Side-chain recognition between a minibinder and an Aha1-like domain

The target was an Activator of Hsp90 ATPase homologue 1/2-like C-terminal domain-containing protein from Chloroflexota, possibly a single domain of it: MAAIVKELSIEAAPQRVWGALTQQDEIVQWWANEARVKPEVGSLGEFRFRSPAGVLQFEVAELDEGSKIHWISRKGPPQWSGTSVTWQLTPVQNGTQVVFTHEGFVKKDEVFEQTRGNWQYFLDSLKSYLETGKGTPGFPVFV

The starting design was a helical minibinder of 74 residues: MPMTEEELRREFERLRREFRRKAREHGLDPKDVDEFLDYVRREFKGDLARVVAYLRRNSAFIYYFIRELLEEER

Folding the sequences together gives this model.
Amino acid sequence: MAAIVKELSIEAAPQRVWGALTQQDEIVQWWANEARVKPEVGSLGEFRFRSPAGVLQFEVAELDEGSKIHWISRKGPPQWSGTSVTWQLTPVQNGTQVVFTHEGFVKKDEVFEQTRGNWQYFLDSLKSYLETGKGTPGFPVFV
Amino acid sequence: MPMTEEELRREFERLRREFRRKAREHGLDPKDVDEFLDYVRREFKGDLARVVAYLRRNSAFIYYFIRELLEEER
């Protein structure tokens, strides 16, 4: 099994980061173009990308407010089947240390590498959203 | 390493041929690829540099995106 692991520091309190990861009106500022989510264990989040169209679904499997979120992949590319995502938030002096993990991949194939690259893009988007108020949700736009 | 407009056209056509060739492995008609690529070109307002960059970055996801687009239309 293979995993994507990313670490980043965000200059925002853990509760602010938590909000950006759990509130649908914030998720659309950095990740999906449309989101339908509840911060409730067992709920199924739906994340829609318009250009190109695509729908991802993650089930919320664990919520420790302000510190940990665990999602199980329920809809996405076939290679995402059996995978899960963990967000771990730890307070640090000037904000939050975020450890992002997407694990359970059968192999490190081309989908794995492109998933890894896309998560880097959206983690940068999350950091920018929380630190400057502006993220880059949805289809990547290159300058 | 900026590509010229001619190089971008060649690269776009190379990607199109590759996606079409592999479409049936993913349960798609080659013309579904053409429809999707037309959609992507419209979304980027014909900016071929951005289209090629997007397709290269997401080349393994394209078939999932095409299937989702077709399901959304009907």

In the starting model, the binder's second helix lay against the target loop from Arg50 to Pro52. Its third helix reached target Gly76 and Pro77, a helical face bearing Val111 and Gln114, and the loop around Phe139. All structures and effects on binding described here came from computation, not experiment.

The first variant changed binder asparagine 58, which hydrogen-bonded from the third helix to target Asn118, to leucine. Against the starting design, it lost on predicted binding. Leucine packed against target Phe139, but that hydrogen bond disappeared, as did those from the backbone of binder Ser59 and Ala60 to target Gln114. The nonpolar contact apparently did not repay the polar losses.

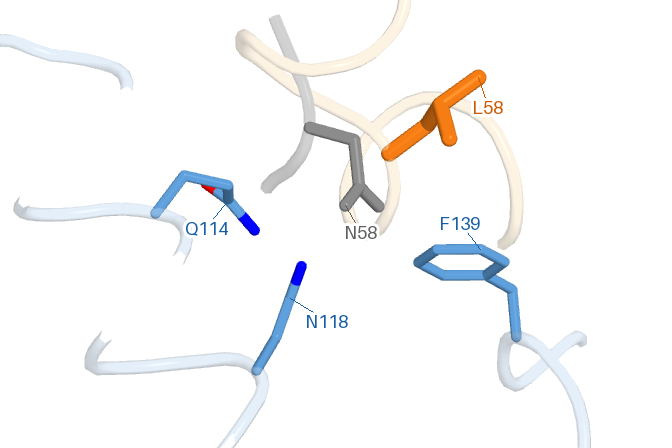
Asparagine 58 to leucine, with the old side chain gray, the new one orange, and target Gln114, Asn118 and Phe139 blue. The close-ups each come from a single predicted structure, whose polar contacts are dashed; the discussion ignores those that don't recur across predictions.

Binder arginine 56, which only grazed target Gln114, was changed to asparagine. The model suggested that this binder might well hold the target much as before, and the edit was not kept. Asparagine was equally peripheral, which probably explained the tie.

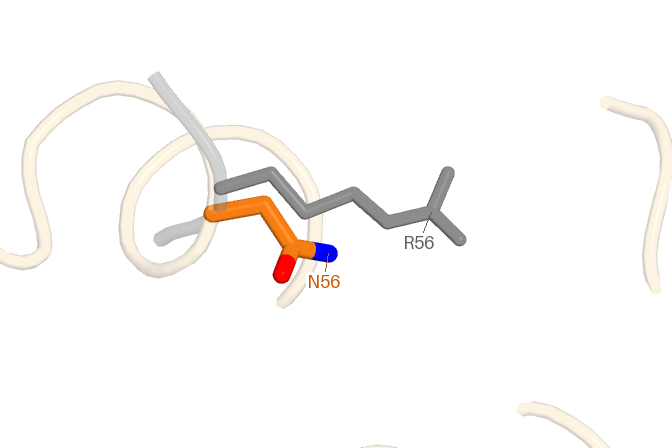
Arginine 56 to asparagine, with no target residue near enough to draw.

Alanine 60 to valine was paired with phenylalanine 61 to leucine. The alanine touched target Glu110 and Val111, while the ring lay among target Pro77, Trp80, Val111, Gln114 and Thr115. The computed effect was to reduce binding. Valine added packing against Gln114, but leucine reached only Pro77 and Gln114. Lost aromatic surface was a plausible cause, although either edit could have contributed.

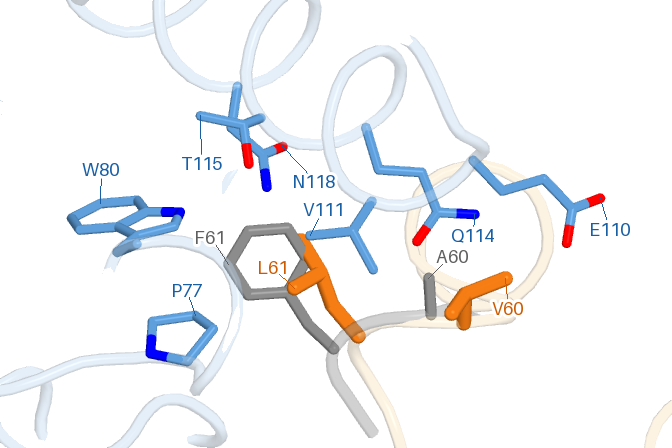
Alanine 60 to valine and phenylalanine 61 to leucine, near target Pro77, Trp80, Val111 and Gln114.

Binder arginine 57, which rested on target Phe142 and bonded through its backbone to target Gln114, became threonine. With this edit installed, the binder was predicted to be superior, and it became the working design. Threonine fitted against target Pro140, Val141 and Phe142 and hydrogen-bonded to the Phe142 backbone. Binder Asn58 switched partners from target Asn118 to the Pro140 backbone, and binder Ala53 and Tyr54 also met this loop. A short hydroxyl-bearing side chain seemed to let loop and helix sit closer together.

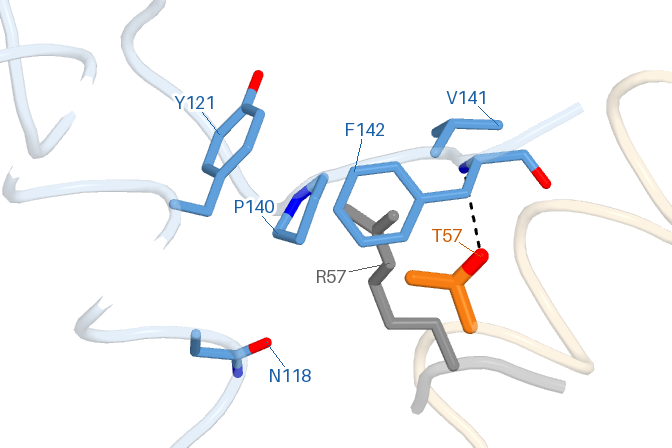
Arginine 57 to threonine, beside target Pro140, Val141 and Phe142.

Alanine 60 to valine was then tried alone, at a position facing target Glu110, Val111 and Gln114. Against the working design, it lost heavily on predicted binding. Valine kept the same neighbours, but binder Phe61 lost contact with target Thr115. The branched side chain may have wedged apart two closely apposed helices.

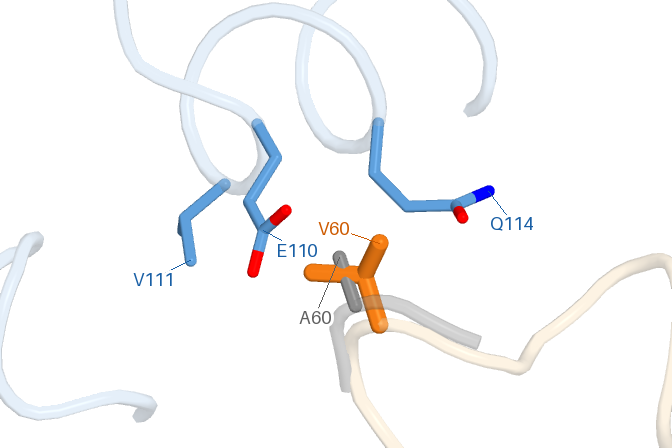
Alanine 60 to valine, against target Glu110, Val111 and Gln114.

Another variant combined tyrosine 39 to alanine and glutamate 43 to serine in the second helix with glutamate 68 to threonine in the third. The old residues had, respectively, touched target Pro52, hydrogen-bonded to target Ser51 and formed a salt bridge with target Lys75. This binder was expected to bind more avidly, and all three edits entered the working design. Ala39 still touched Pro52, Ser43 made little contact, and Thr68 lay against target Gly54 and Val55. Binder Val40 and Tyr54 gained contacts with target Pro52 and Ser51, respectively. Smaller side chains perhaps allowed a closer fit, though no single edit could be credited.

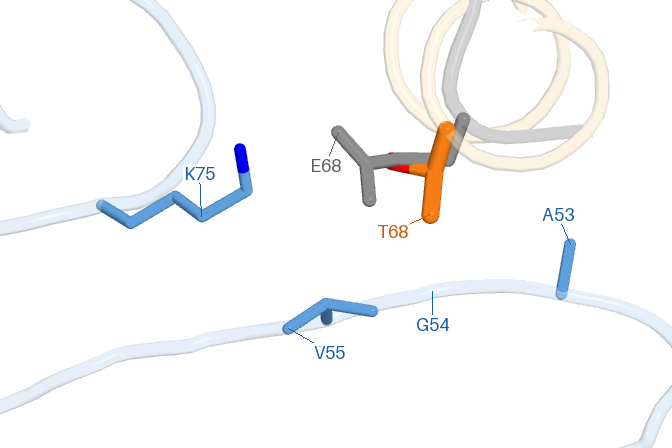
Glutamate 68 to threonine, with target Ala53, Gly54, Val55 and Lys75.

Binder phenylalanine 65, lying on target Gly54 and Phe139, was changed to isoleucine. The effect was to reduce modelled binding greatly. Isoleucine retained Phe139 but not Gly54, and binder Tyr54 lost its hydrogen bond to the target Ser51 backbone. Glycine leaves the main chain exposed, and a flat ring probably covered it better than a branched group could.

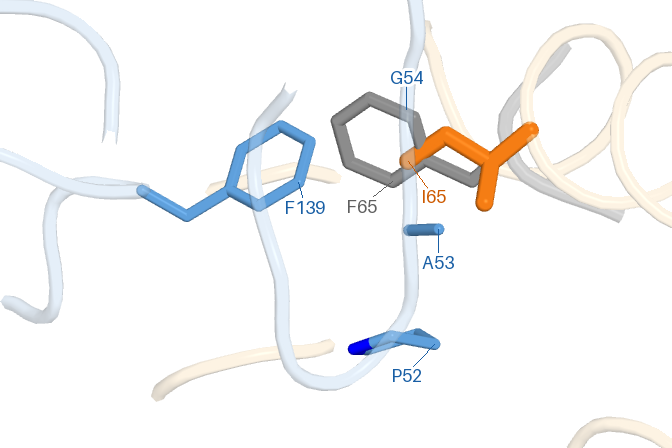
Phenylalanine 65 to isoleucine, near target Pro52, Ala53, Gly54 and Phe139.

Tyrosine 54 to tryptophan, alanine 60 to leucine and phenylalanine 65 to glutamate came together. The tyrosine had contacted target Ser51 and Val141, the alanine the target helix, and the phenylalanine target Gly54 and Phe139. So edited, the binder was predicted to be far inferior. It could not be placed reliably on the target, leaving no new contacts to interpret. Crowding and the burial of a charge were both possible causes.

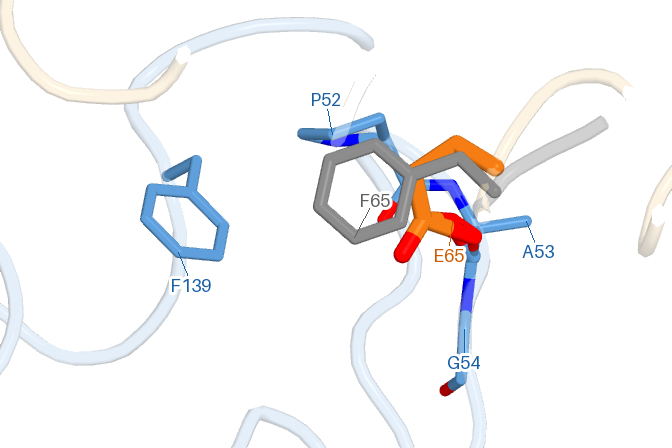
Phenylalanine 65 to glutamate, with target Pro52, Ala53, Gly54 and Phe139.

Serine 59 to glutamine accompanied tyrosine 64 to tryptophan. The serine merely brushed target Gln114, whereas the tyrosine covered target Gly76 and Pro77 and hydrogen-bonded to the target backbone at Val55 and Gly76. The pair won on predicted binding and joined the working design. Gln59 remained marginal. Trp64 gave up the hydrogen bonds but extended its packing to target Gly54, Leu56 and Phe139. The broader ring was a plausible explanation, although the two edits were not separated.

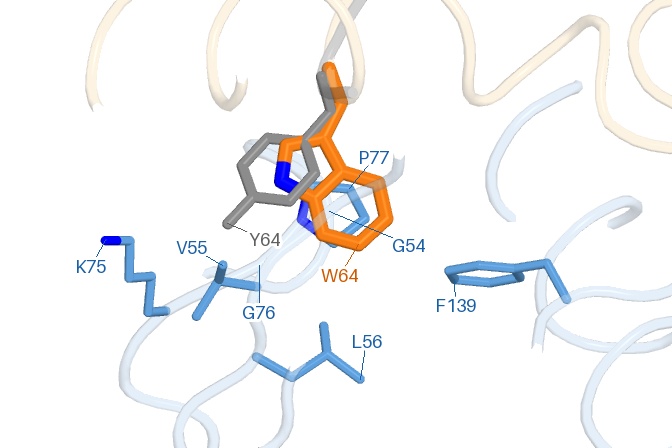
Tyrosine 64 to tryptophan, among target Gly54, Leu56, Gly76, Pro77 and Phe139.

The next variant changed binder phenylalanine 36 to alanine, alanine 53 to leucine and phenylalanine 61 to leucine. These had touched, in turn, target Pro52, target Val143, and the target patch around Pro77, Val111 and Phe139. The calculation indicated much less avid binding and yielded no trustworthy bound arrangement. Removing two rings while enlarging a small contact residue may have spoiled the fit, but the blame could not be apportioned.

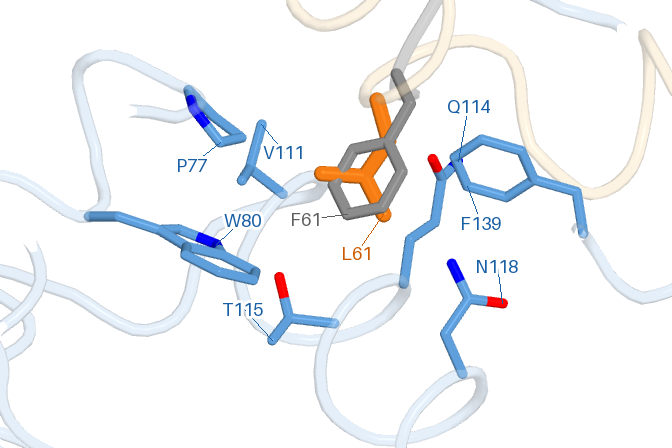
Phenylalanine 61 to leucine, with target Pro77, Val111, Gln114, Thr115 and Phe139.

Binder threonine 57, nestled against target Pro140 to Phe142, was changed to tryptophan. Relative to the working design, this lowered computed binding. Tryptophan gained a hydrogen bond to target Asn118 but lost the Val141 contact and the bond to the Phe142 backbone, while binder Asn58 lost its bond to Pro140. Like the original arginine, it was probably too large for a close fit to this loop.

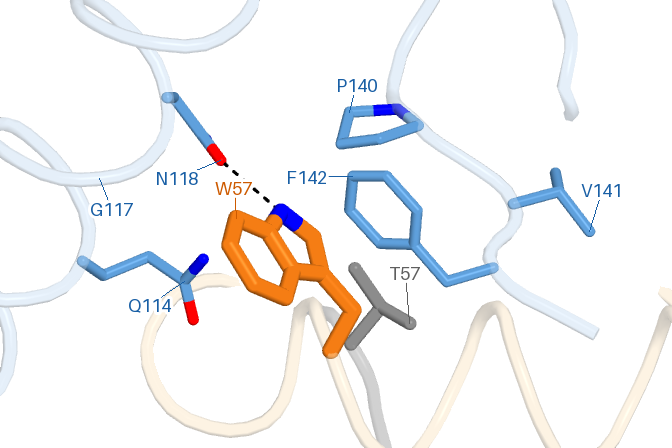
Threonine 57 to tryptophan, beside target Asn118, Pro140, Val141 and Phe142.

Binder alanine 53 to proline was combined with glutamate 71 to threonine and glutamate 72 to arginine. The alanine touched target Val143, Glu71 skimmed target Lys75, and Glu72 formed a salt bridge with target Arg48. With these installed, the binder was predicted to be inferior. Proline kept its contact, Thr71 had no steady partner, and Arg72 put a positive charge near Arg48. Repulsion, distortion of the helix by proline, or both could have been responsible.

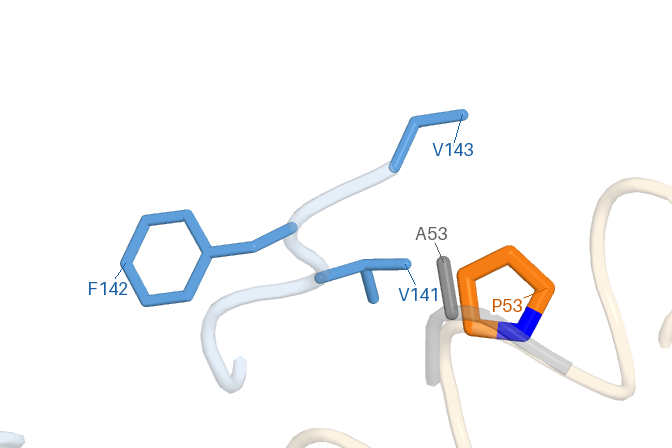
Alanine 53 to proline, near target Val141, Phe142 and Val143.

Binder tryptophan 64, spanning target Gly54, Leu56, Gly76, Pro77 and Phe139, became leucine. Against the working design, it lost by a wide margin in predicted binding. Leucine reached only Gly76 and Pro77, suggesting that this surface called for a broad ring and that hydrophobicity alone was insufficient.

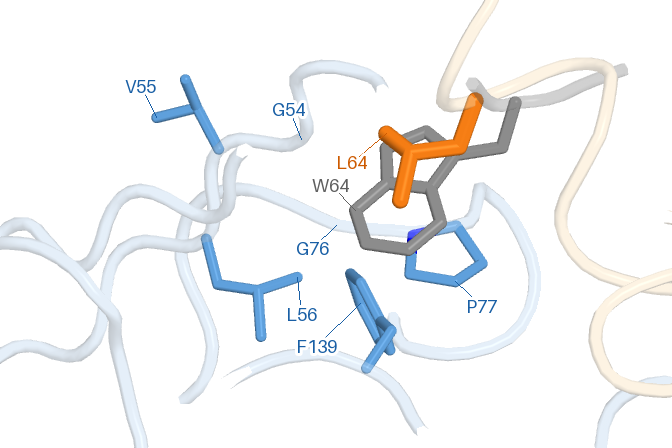
Tryptophan 64 to leucine, among target Gly54, Leu56, Gly76, Pro77 and Phe139.

Phenylalanine 36 to tyrosine was paired with asparagine 58 to threonine. The ring rested on target Pro52, and the amide bonded to the target Pro140 backbone. This binder was expected to bind far less avidly. Tyr36 kept its contact, but Thr58 lost the hydrogen bond, and binder Thr57 parted from target Val141. Binder Phe44 and Tyr54 also lost interactions with target Ser51. Threonine may have lacked the amide's reach, though the added hydroxyl at position 36 could also have mattered.

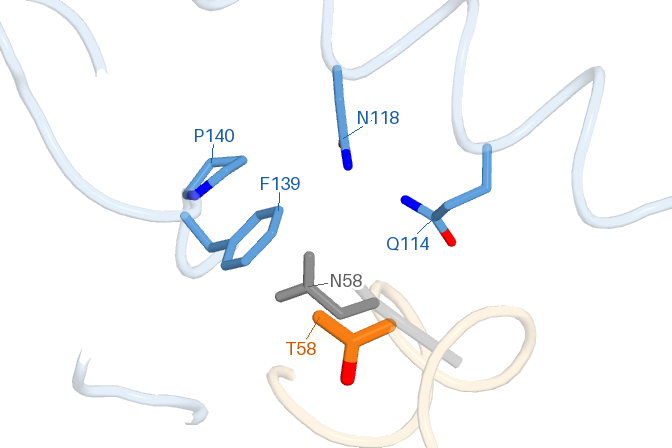
Asparagine 58 to threonine, with target Gln114, Asn118, Phe139 and Pro140.

Phenylalanine 44 to threonine, phenylalanine 65 to isoleucine and glutamate 72 to tryptophan were made together. Phe44 had touched target Ser51 and Val141, Phe65 had covered target Ala53, Gly54 and Phe139, and Glu72 had paired with target Arg48. The effect was a steep fall in computed binding, with no dependable model of the complex. Isoleucine 65 had already fared badly alone, and losing another ring and the salt bridge may have added to the cost.

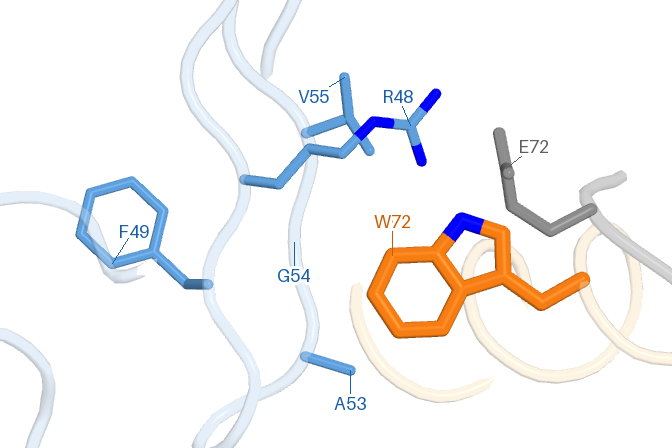
Glutamate 72 to tryptophan, near target Arg48, Phe49 and Val55.

Alanine 60 to valine was revisited in the current working design, where alanine touched target Glu110, Val111 and Gln114 and made a backbone hydrogen bond to Gln114. With valine installed, the binder was predicted to be far inferior. Its packing partners remained, but the hydrogen bond vanished and binder Phe61 lost target Val111, again suggesting too little room.

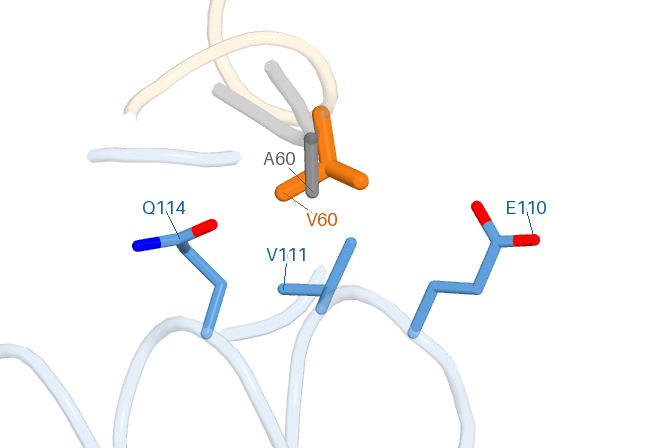
Alanine 60 to valine, facing target Glu110, Val111 and Gln114.

The best design overall carried Ala39, Ser43, Thr57, Gln59, Trp64 and Thr68. Its interface was modelled with confidence, and its predicted binding was far better than that of the start. Its sequence was: MPMTEEELRREFERLRREFRRKAREHGLDPKDVDEFLDAVRRSFKGDLARVVAYLRTNQAFIYWFIRTLLEEER

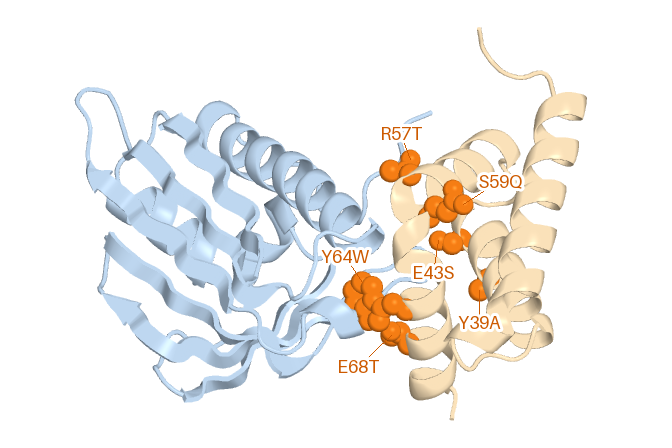
The final complex, with the target pale blue, the binder pale orange, and side chains that differ from the start as orange spheres.

The predictions favored a binder whose third helix presented aromatic rings at positions 61, 64 and 65 to the target surface around Gly54, Pro77 and Phe139, with a small alanine at 60 against the target helix. They favored compact polar residues, threonine at 57 and asparagine at 58, bonded to the target backbone at Phe142 and Pro140. The best design also retained Phe36, Phe44 and Tyr54 around target Ser51 and Pro52, and an acid at 72 opposite target Arg48, although these were tested only in combinations. Smaller residues at binder positions 39, 43 and 68 were favored as a group. The changes to avoid, by the same predictions, were added bulk at 60, large side chains at 57, loss of the amide at 58, aliphatic replacements for the central rings and, less certainly, a positive charge at 72.